# Fitting a nanobody to a CDI immunity protein

The target was a CDI immunity protein domain-containing protein from Pseudomonadota, possibly a single domain of it: MNEYLFENINYENDDEWVLKDFFNSLHLQGKLLYGVDNIIKRCGFVINETYCHYPDLQDIDPEFHFEGIMFGVWEGEKIVPEAIGFKYTKLACEKYLKLHPEDSNKVNEFLEKILS

The starting binder was a 125-residue nanobody: EVQLVESGGGLVQPGGSLRLSCAASGFNFRYRRMSWVRQAPGKGLEWVATIYADGSNKYYVDSVKGRFTISRDNAKKSLYLQMNSLRAEDTAVYYCARTMLGFLGGRIRQVIDHRGQGTLVTVSS

Predicted starting complex, target first:
Amino acid sequence: MNEYLFENINYENDDEWVLKDFFNSLHLQGKLLYGVDNIIKRCGFVINETYCHYPDLQDIDPEFHFEGIMFGVWEGEKIVPEAIGFKYTKLACEKYLKLHPEDSNKVNEFLEKILS
Amino acid sequence: EVQLVESGGGLVQPGGSLRLSCAASGFNFRYRRMSWVRQAPGKGLEWVATIYADGSNKYYVDSVKGRFTISRDNAKKSLYLQMNSLRAEDTAVYYCARTMLGFLGGRIRQVIDHRGQGTLVTVSS
């Protein structure tokens, strides 16, 4: 993939740049649809240096007892409220659809799940 | 080049206190989670504490809860470990570590991607 979903990121003033880079990274790795599916199912995942994780109160490691959704790329990590996480997941899907209209059935299925 | 330089170790009596510092450079410190890990003589590495990038989410191994406090100063690119009520079993080389999440052993867990040279803490009469 040669195109970014989120362009012209102002890293100094954009509080959500980690999320934008996260989705850009998934897209560049050909993993956007896989990542969105896991986010909707609240399943954590790691793809090289790009990761998303949910709270797991049953994990023996206390660090996974956080609240919200964790997003990470090599350059940074951020925990956000679910509403913010799903807002950017929806935006990523909409931008992906413009670049990949051939995937419209799958993307629209995801969008319906995010909005329900 | 990423550098993590620990300081503040030394010899202290049981029940005493030490404050460890770590100076970080070569990366965007404020956006990365940071940890302290330690290695007692003849033992493997033990995770001690983690602080997330925002400075408010802090987590500790059970053996140091209530005695140790992890903190960070993002403007100074520094990580700290305040160690109170020290015990002989706290004797170890303490390492400042930059970490991230990886998939190891069938689960998501913290992995170290860089650590410093360490600072020795000896708790002895």

The site on the target mixed acidic loop residues, including D59, D61 and E63, with strands bearing V46, Y51, H53, M70 and E77, and a loop displaying W74. The nanobody's CDR3 loop covered much of the hydrophobic and aromatic surface, while CDR1 and CDR2 reached target E77 and E63. Residues are numbered sequentially along each chain, not by an antibody scheme.

All the structures and binding outcomes here were computed, and none was measured. Each mutant was built on the running best, initially the starting design, and compared with it.

## The CDR loops across the site

Binding to the target under M100->F/I108->L was predicted to be severely impaired. Binder M100 had rested against target E49, Y51 and W74, and binder I108 against target G44, F45, V46 and H53. The mutant could not be placed reliably on the target. Both replacements were hydrophobic, which suggests that shape mattered, though neither could be blamed individually.

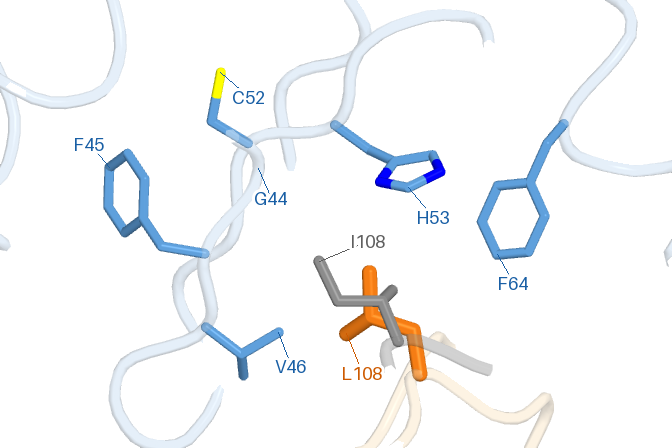
I108->L near target G44, F45, V46 and H53, with the old side chain in gray, the new one in orange and target residues in blue. Only one of the repeated predictions is pictured each time, with dashes for its possible hydrogen bonds; the text counts only contacts that most of the models share.

With R32->Y in the binder, the complex was expected to be far less stable. This CDR1 arginine had made a hydrogen bond to the backbone of target W74. A rigid aromatic ring may have fitted poorly beside that loop, but there was no dependable structure to check.

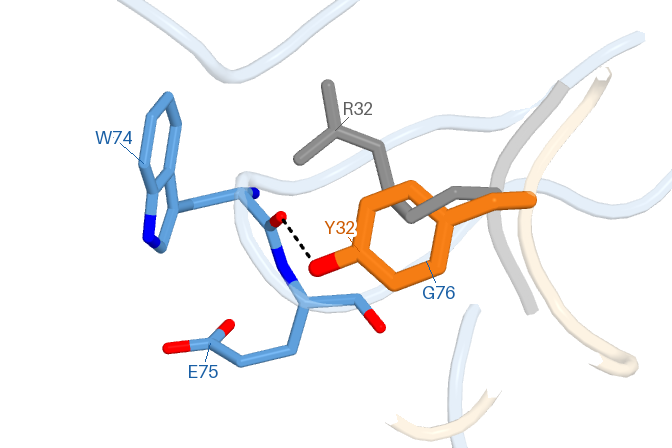
R32->Y beside target W74, E75 and G76.

The binder was next altered by R33->Y, and its modelled grip loosened sharply. R33 in CDR1 had formed salt bridges with target E63 and E77. Tyrosine carries no positive charge to pair with those carboxylates, a plausible reason why no clear binding arrangement emerged.

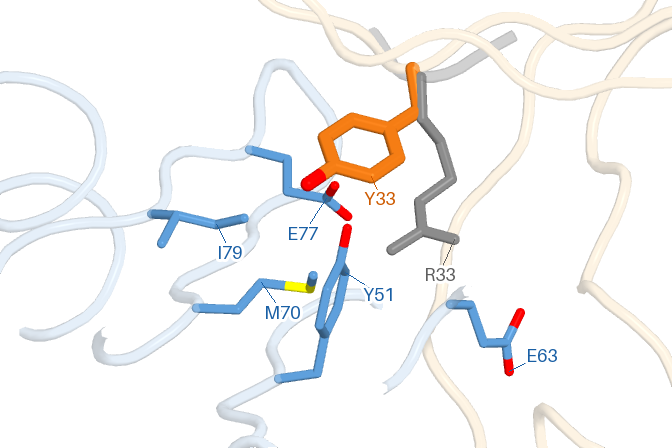
R33->Y among target Y51, E63, M70, E77 and I79.

Carrying R32->G/T50->E, the binder formed a predicted interaction much weaker than that of the running best. Glycine removed the side chain that had bonded to the backbone of target W74. In CDR2, T50 had only grazed target E63, and a glutamate there could have repelled it. The mutant's placement was uncertain, and the two effects could not be separated.

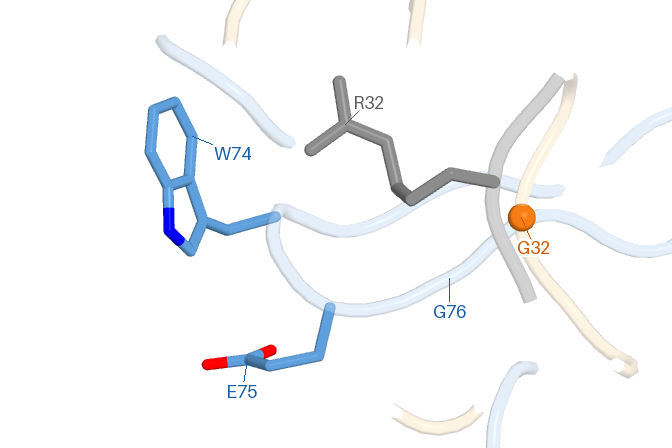
R32->G next to target W74, E75 and G76.

Under A53->K/I108->V, computed affinity fell steeply. A53 in CDR2 had sat at the fringe of target E77, so lysine might have seemed a good partner, but no convincing complex resulted. The long lysine may have been crowded, or valine may have been too short to replace binder I108 against target G44 to V46 and H53.

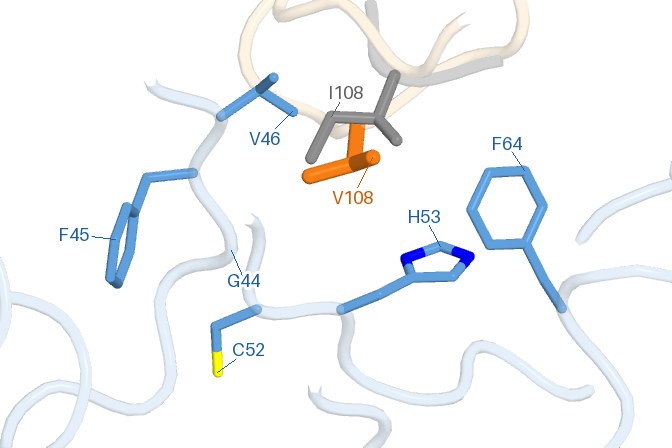
I108->V with target G44, F45, V46 and H53.

Predicted binding under Y31->R was badly impaired. Y31 in CDR1 had leaned on target W17 while its backbone hydrogen-bonded to that of target E77. Arginine still reached W17, but the backbone bond disappeared, as did the packing of binder Q110 against target E63. The tyrosine ring may have helped hold CDR1 in register.

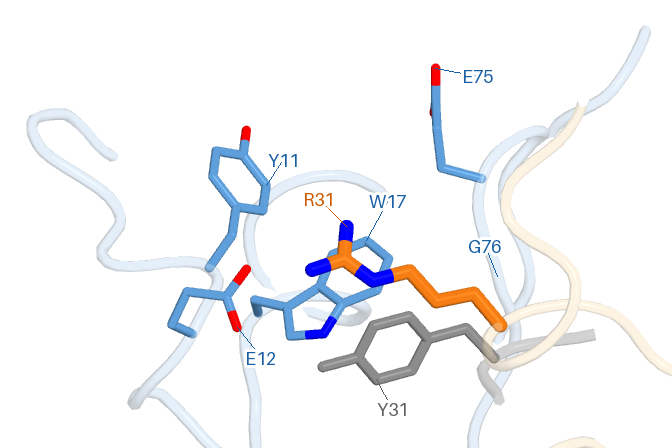
Y31->R near target Y11, E12 and W17.

Once the binder acquired Y52->R/Y59->K, the modelled complex was much less stable. In CDR2, Y52 had bonded to the backbone of target E63 and covered target F66, M70 and I79, while binder Y59 lay against target P62 and E63. The mutant had no well-defined position. Extra positive charge apparently could not replace this aromatic packing, even at an acidic site, and the starting design remained the running best.

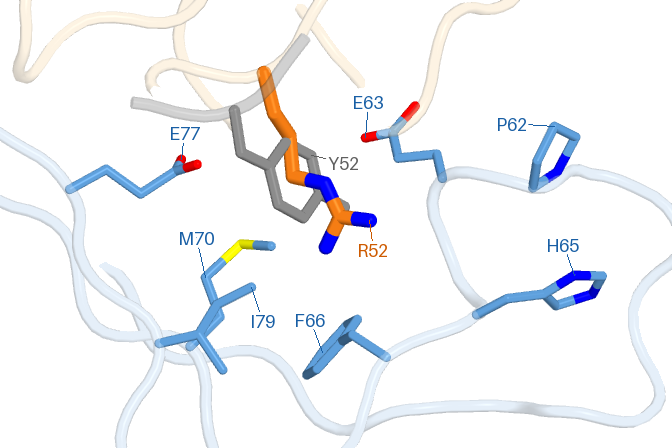
Y52->R among target E63, F66, M70 and I79.

## The edges at target V46 and W74

The binder was altered by F103->L, which tightened its predicted grip. In CDR3, phenylalanine had only brushed target V46, whereas leucine settled against it. Binder R109 also gained a salt bridge to target D59 and contact with target F64, although binder R107 lost its bridge to target D61. The smaller, branched side chain probably let the loop seat differently. This mutant became the running best.

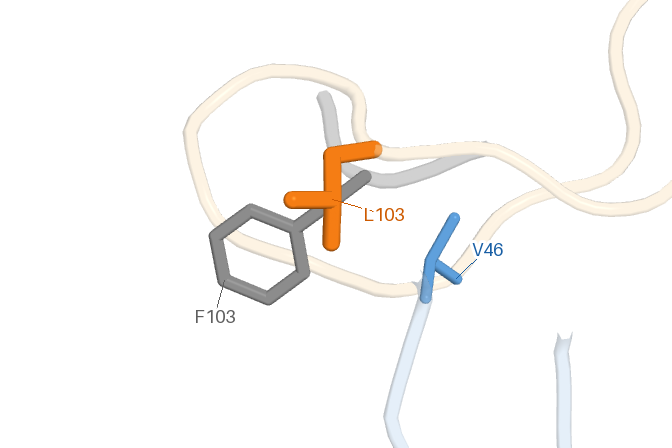
F103->L beside target V46.

Carrying D113->A, the binder formed a computed interaction that roughly matched that of the running best. Alanine touched target W74 as the CDR3 aspartate had, so the charge seemed dispensable. Binder R32 traded its hydrogen bond to the backbone of target W74 for bonds to target Y51 and the backbone of V73 and G76, while framework W47 lost contact with target P62. The mutant was set aside.

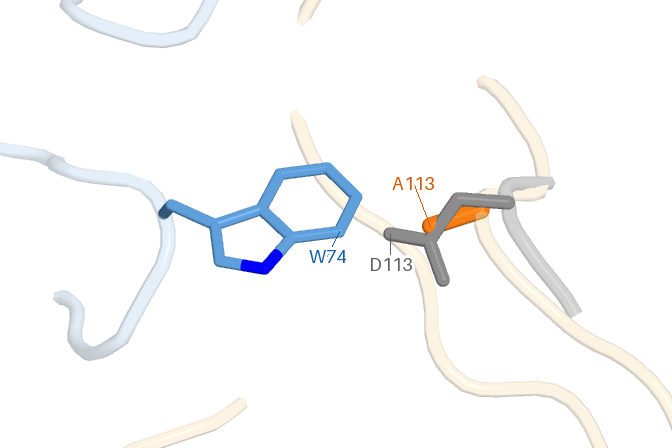
D113->A beside target W74.

Under R98->L, predicted affinity held about steady. R98 in CDR3 had made only glancing contact with target W74, and leucine found no lasting partner on the target. W74 now met binder V2 and F27 in place of M100 and D113, and binder D113 came near the like-charged target E49. These gains and losses may have cancelled, and R98 was retained.

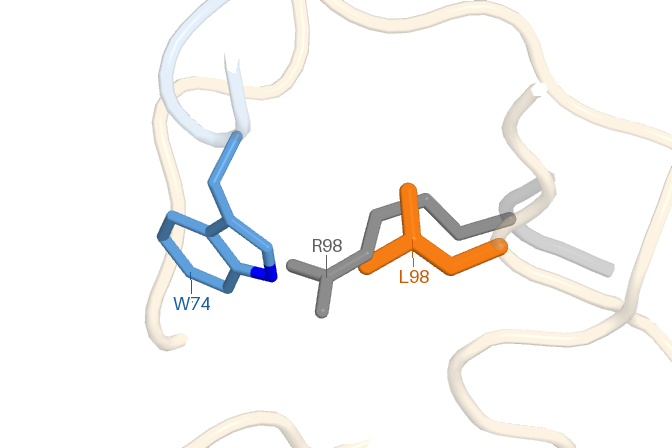
R98->L near target W74.

Binding under R32->M was heavily impaired in the prediction. Methionine lay against target E75 and G76 but did not reproduce arginine's hydrogen bond to the backbone of target W74. Farther away, binder W47 came off target P62 and binder R109 off target F64. Accommodating a long nonpolar side chain here may have shifted the whole nanobody, and the mutation was dropped.

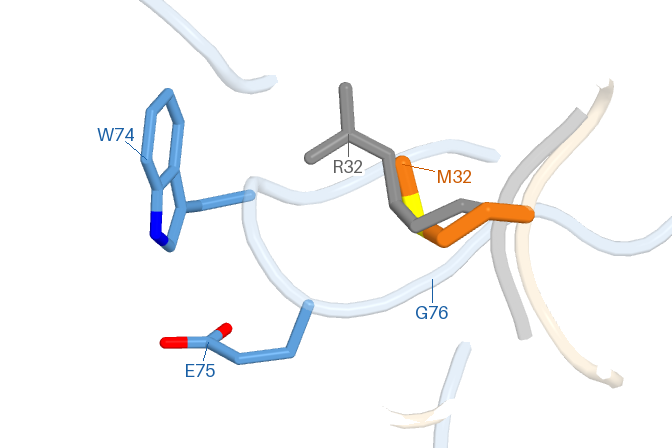
R32->M alongside target W74, E75 and G76.

## Around target E63 and Y51

With Q110->S/D113->A, the complex was predicted to be more stable. In CDR3, serine kept glutamine's hydrogen bond to target E63 without pressing against that residue, and A113 made no consistent target contact. Binder Y31 gained packing with target V18, and binder R32 moved its hydrogen bonding from the backbone of target W74 to target Y51 and the backbone of V73.

Because D113->A alone had been about neutral, the gain probably came from the shorter residue at 110, by itself or together with the alanine. Both mutations joined F103->L in the running best.

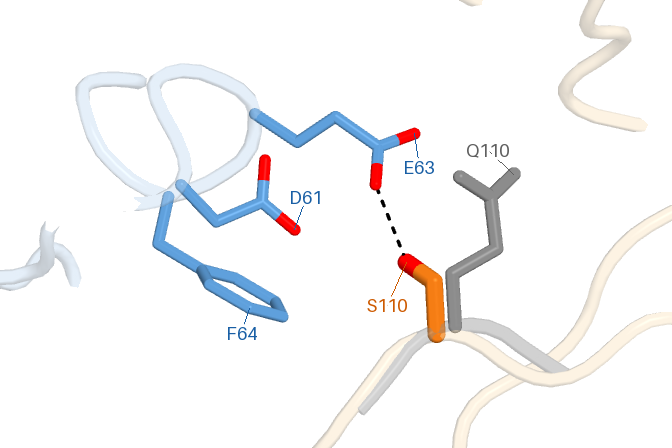
Q110->S with target D61, E63 and F64.

The binder was then altered by L101->F, and its computed grip became far looser. L101 in CDR3 had nestled among target Y51, H53, F64 and M70. Phenylalanine kept those neighbours and added target F66, while binder R32 gained packing with target E77 and binder W47 lost it with target E63. The ring may have been too large for the pocket despite touching more of it.

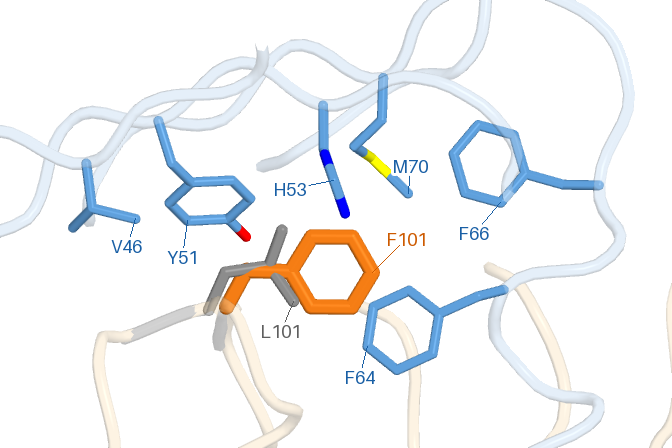
L101->F among target Y51, H53, F64, F66 and M70.

Carrying R33->L, the binder was expected to interact far more weakly than the running best. Arginine had both packed against target E77 and paired its charge with E63 and E77. Leucine could offer only packing, and no trustworthy complex was found. Together with the earlier tyrosine result, this pointed to a need for positive charge at binder position 33.

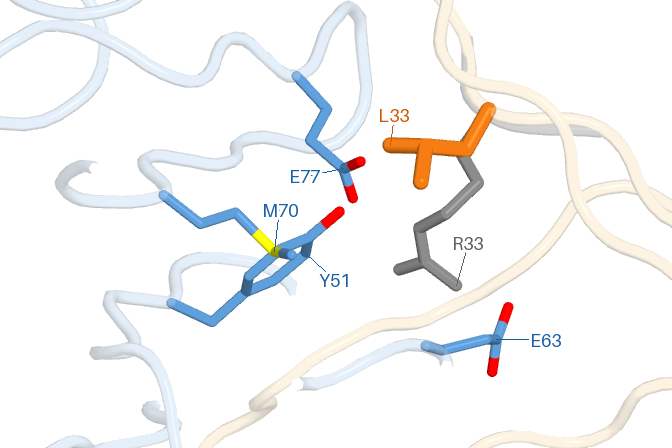
R33->L, laid onto the earlier design's pose, with target Y51, E63, M70 and E77.

Under L101->Y, modelled affinity dropped sharply. Tyrosine met the same target residues as leucine, and binder R32 again gained packing with target E77, but binder Y31 lost contact with target V18. Those changes hardly explain so large a fall. With both aromatic replacements faring poorly, a limit on size or shape seemed likely, and L101 stayed.

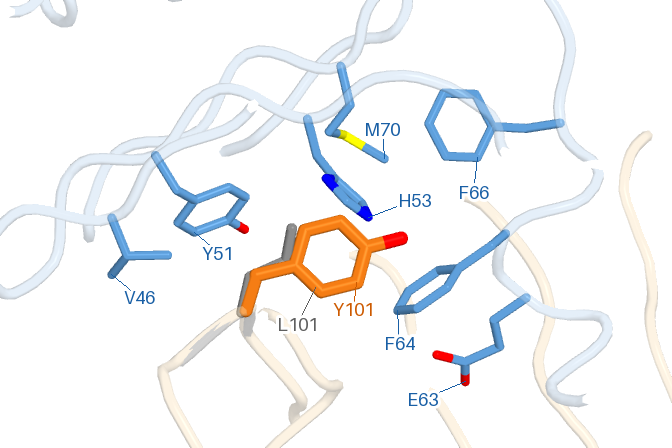
L101->Y among target Y51, H53, F64 and M70.

Binding under M100->F/S110->N was predicted to be greatly impaired. Binder M100 had fitted against target E49, Y51 and W74, and binder S110 had bonded to target E63. The replacements' contacts could not be assigned with confidence. M100->F had now appeared in two unfavorable pairs, but never alone, so the larger asparagine could also have been responsible.

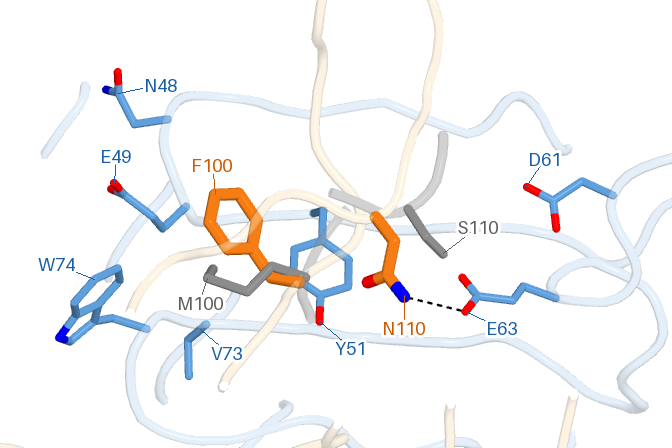
M100->F/S110->N with target E49, Y51, E63 and W74.

## CDR3 by target V46 and CDR1 by target G76

With G102->V in the binder, the computed complex was less stable. Like the CDR3 glycine it replaced, valine only skimmed target V46. Binder R107 gained a salt bridge to target D59, but binder Y31 lost target V18, and binder R32 lost its packing and hydrogen bond with target G76. Glycine may have allowed a loop shape that valine resisted, and it was kept.

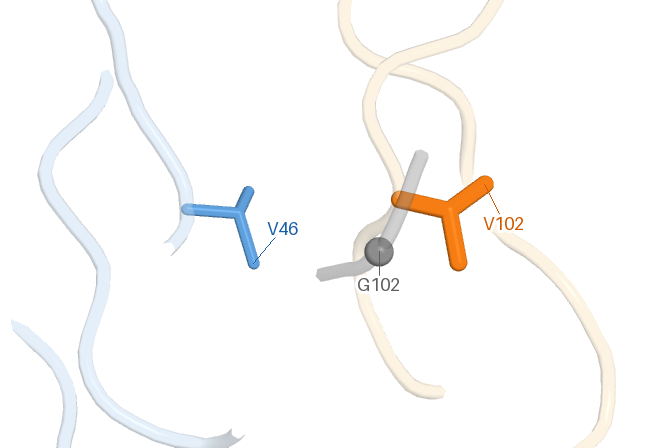
G102->V near target V46.

The binder was altered by R32->S, and its predicted grip tightened. In the running best, arginine had hydrogen-bonded to target Y51 and the backbone of V73 and G76, rested against G76 and formed a salt bridge with target E77. Serine made no persistent target contact, and the only gain was binder A113 against target W74.

The contacts alone do not explain this result. A small polar residue may have avoided the cost of ordering and burying a long side chain, a relief that tyrosine and methionine would not have offered. However, those were tried on earlier designs, and glycine only alongside another mutation. R32->S was carried forward.

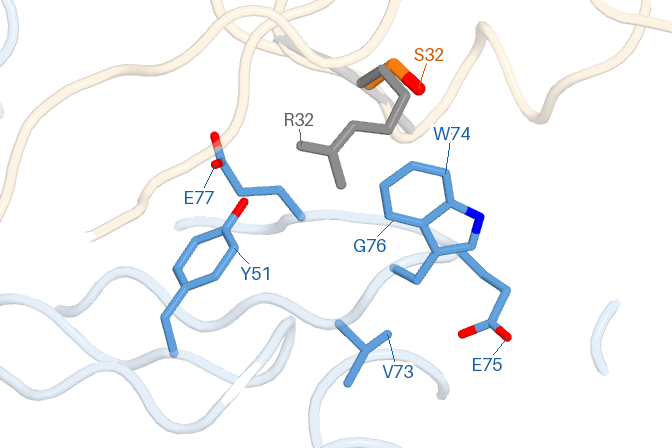
R32->S with target Y51, V73, W74, G76 and E77.

## The whole interface

The best design overall carried R32->S/F103->L/Q110->S/D113->A. It was predicted to bind far better than the start, with a confidently modelled interface.

Its sequence was: EVQLVESGGGLVQPGGSLRLSCAASGFNFRYSRMSWVRQAPGKGLEWVATIYADGSNKYYVDSVKGRFTISRDNAKKSLYLQMNSLRAEDTAVYYCARTMLGLLGGRIRSVIAHRGQGTLVTVSS

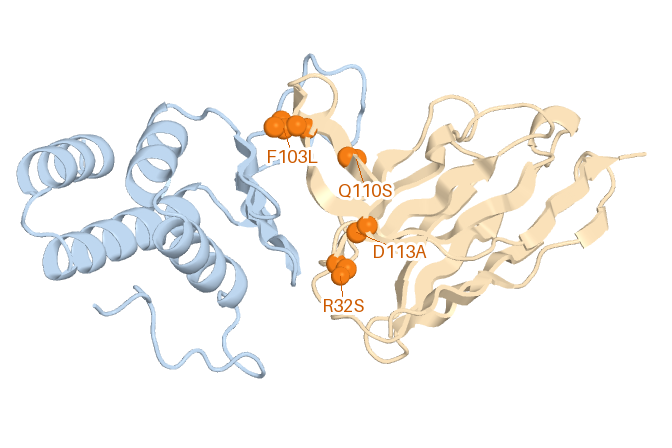
The whole final complex, with the target in pale blue, the binder in pale orange and the side chains that differ from the start as orange spheres.

Against this target, the predictions favored a CDR3 with nonaromatic hydrophobic side chains. Binder L101 filled the pocket at target Y51, H53, F64 and M70, and binder L103 met target V46, with leucine preferred over phenylalanine at both positions. Binder M100 and I108 extended that surface, though they were only ever changed in paired mutations. Aromatic residues served elsewhere: binder Y31 against target W17 and V18, binder Y52 against target M70 and I79, and binder W47 and Y59 against target P62 and E63.

Positive charge was favored where it had well-placed partners, above all binder R33 with target E63 and E77, supported by binder R109 with target D59. Small residues were preferred at other binder positions: serine at 110 to bond with target E63, serine at 32 and glycine at 102.

The predictions argued against aromatic rings at binder position 101, uncharged replacements at 33, bulky hydrophobic residues at 32, and trading the interface tyrosines for basic residues simply because the target is acidic.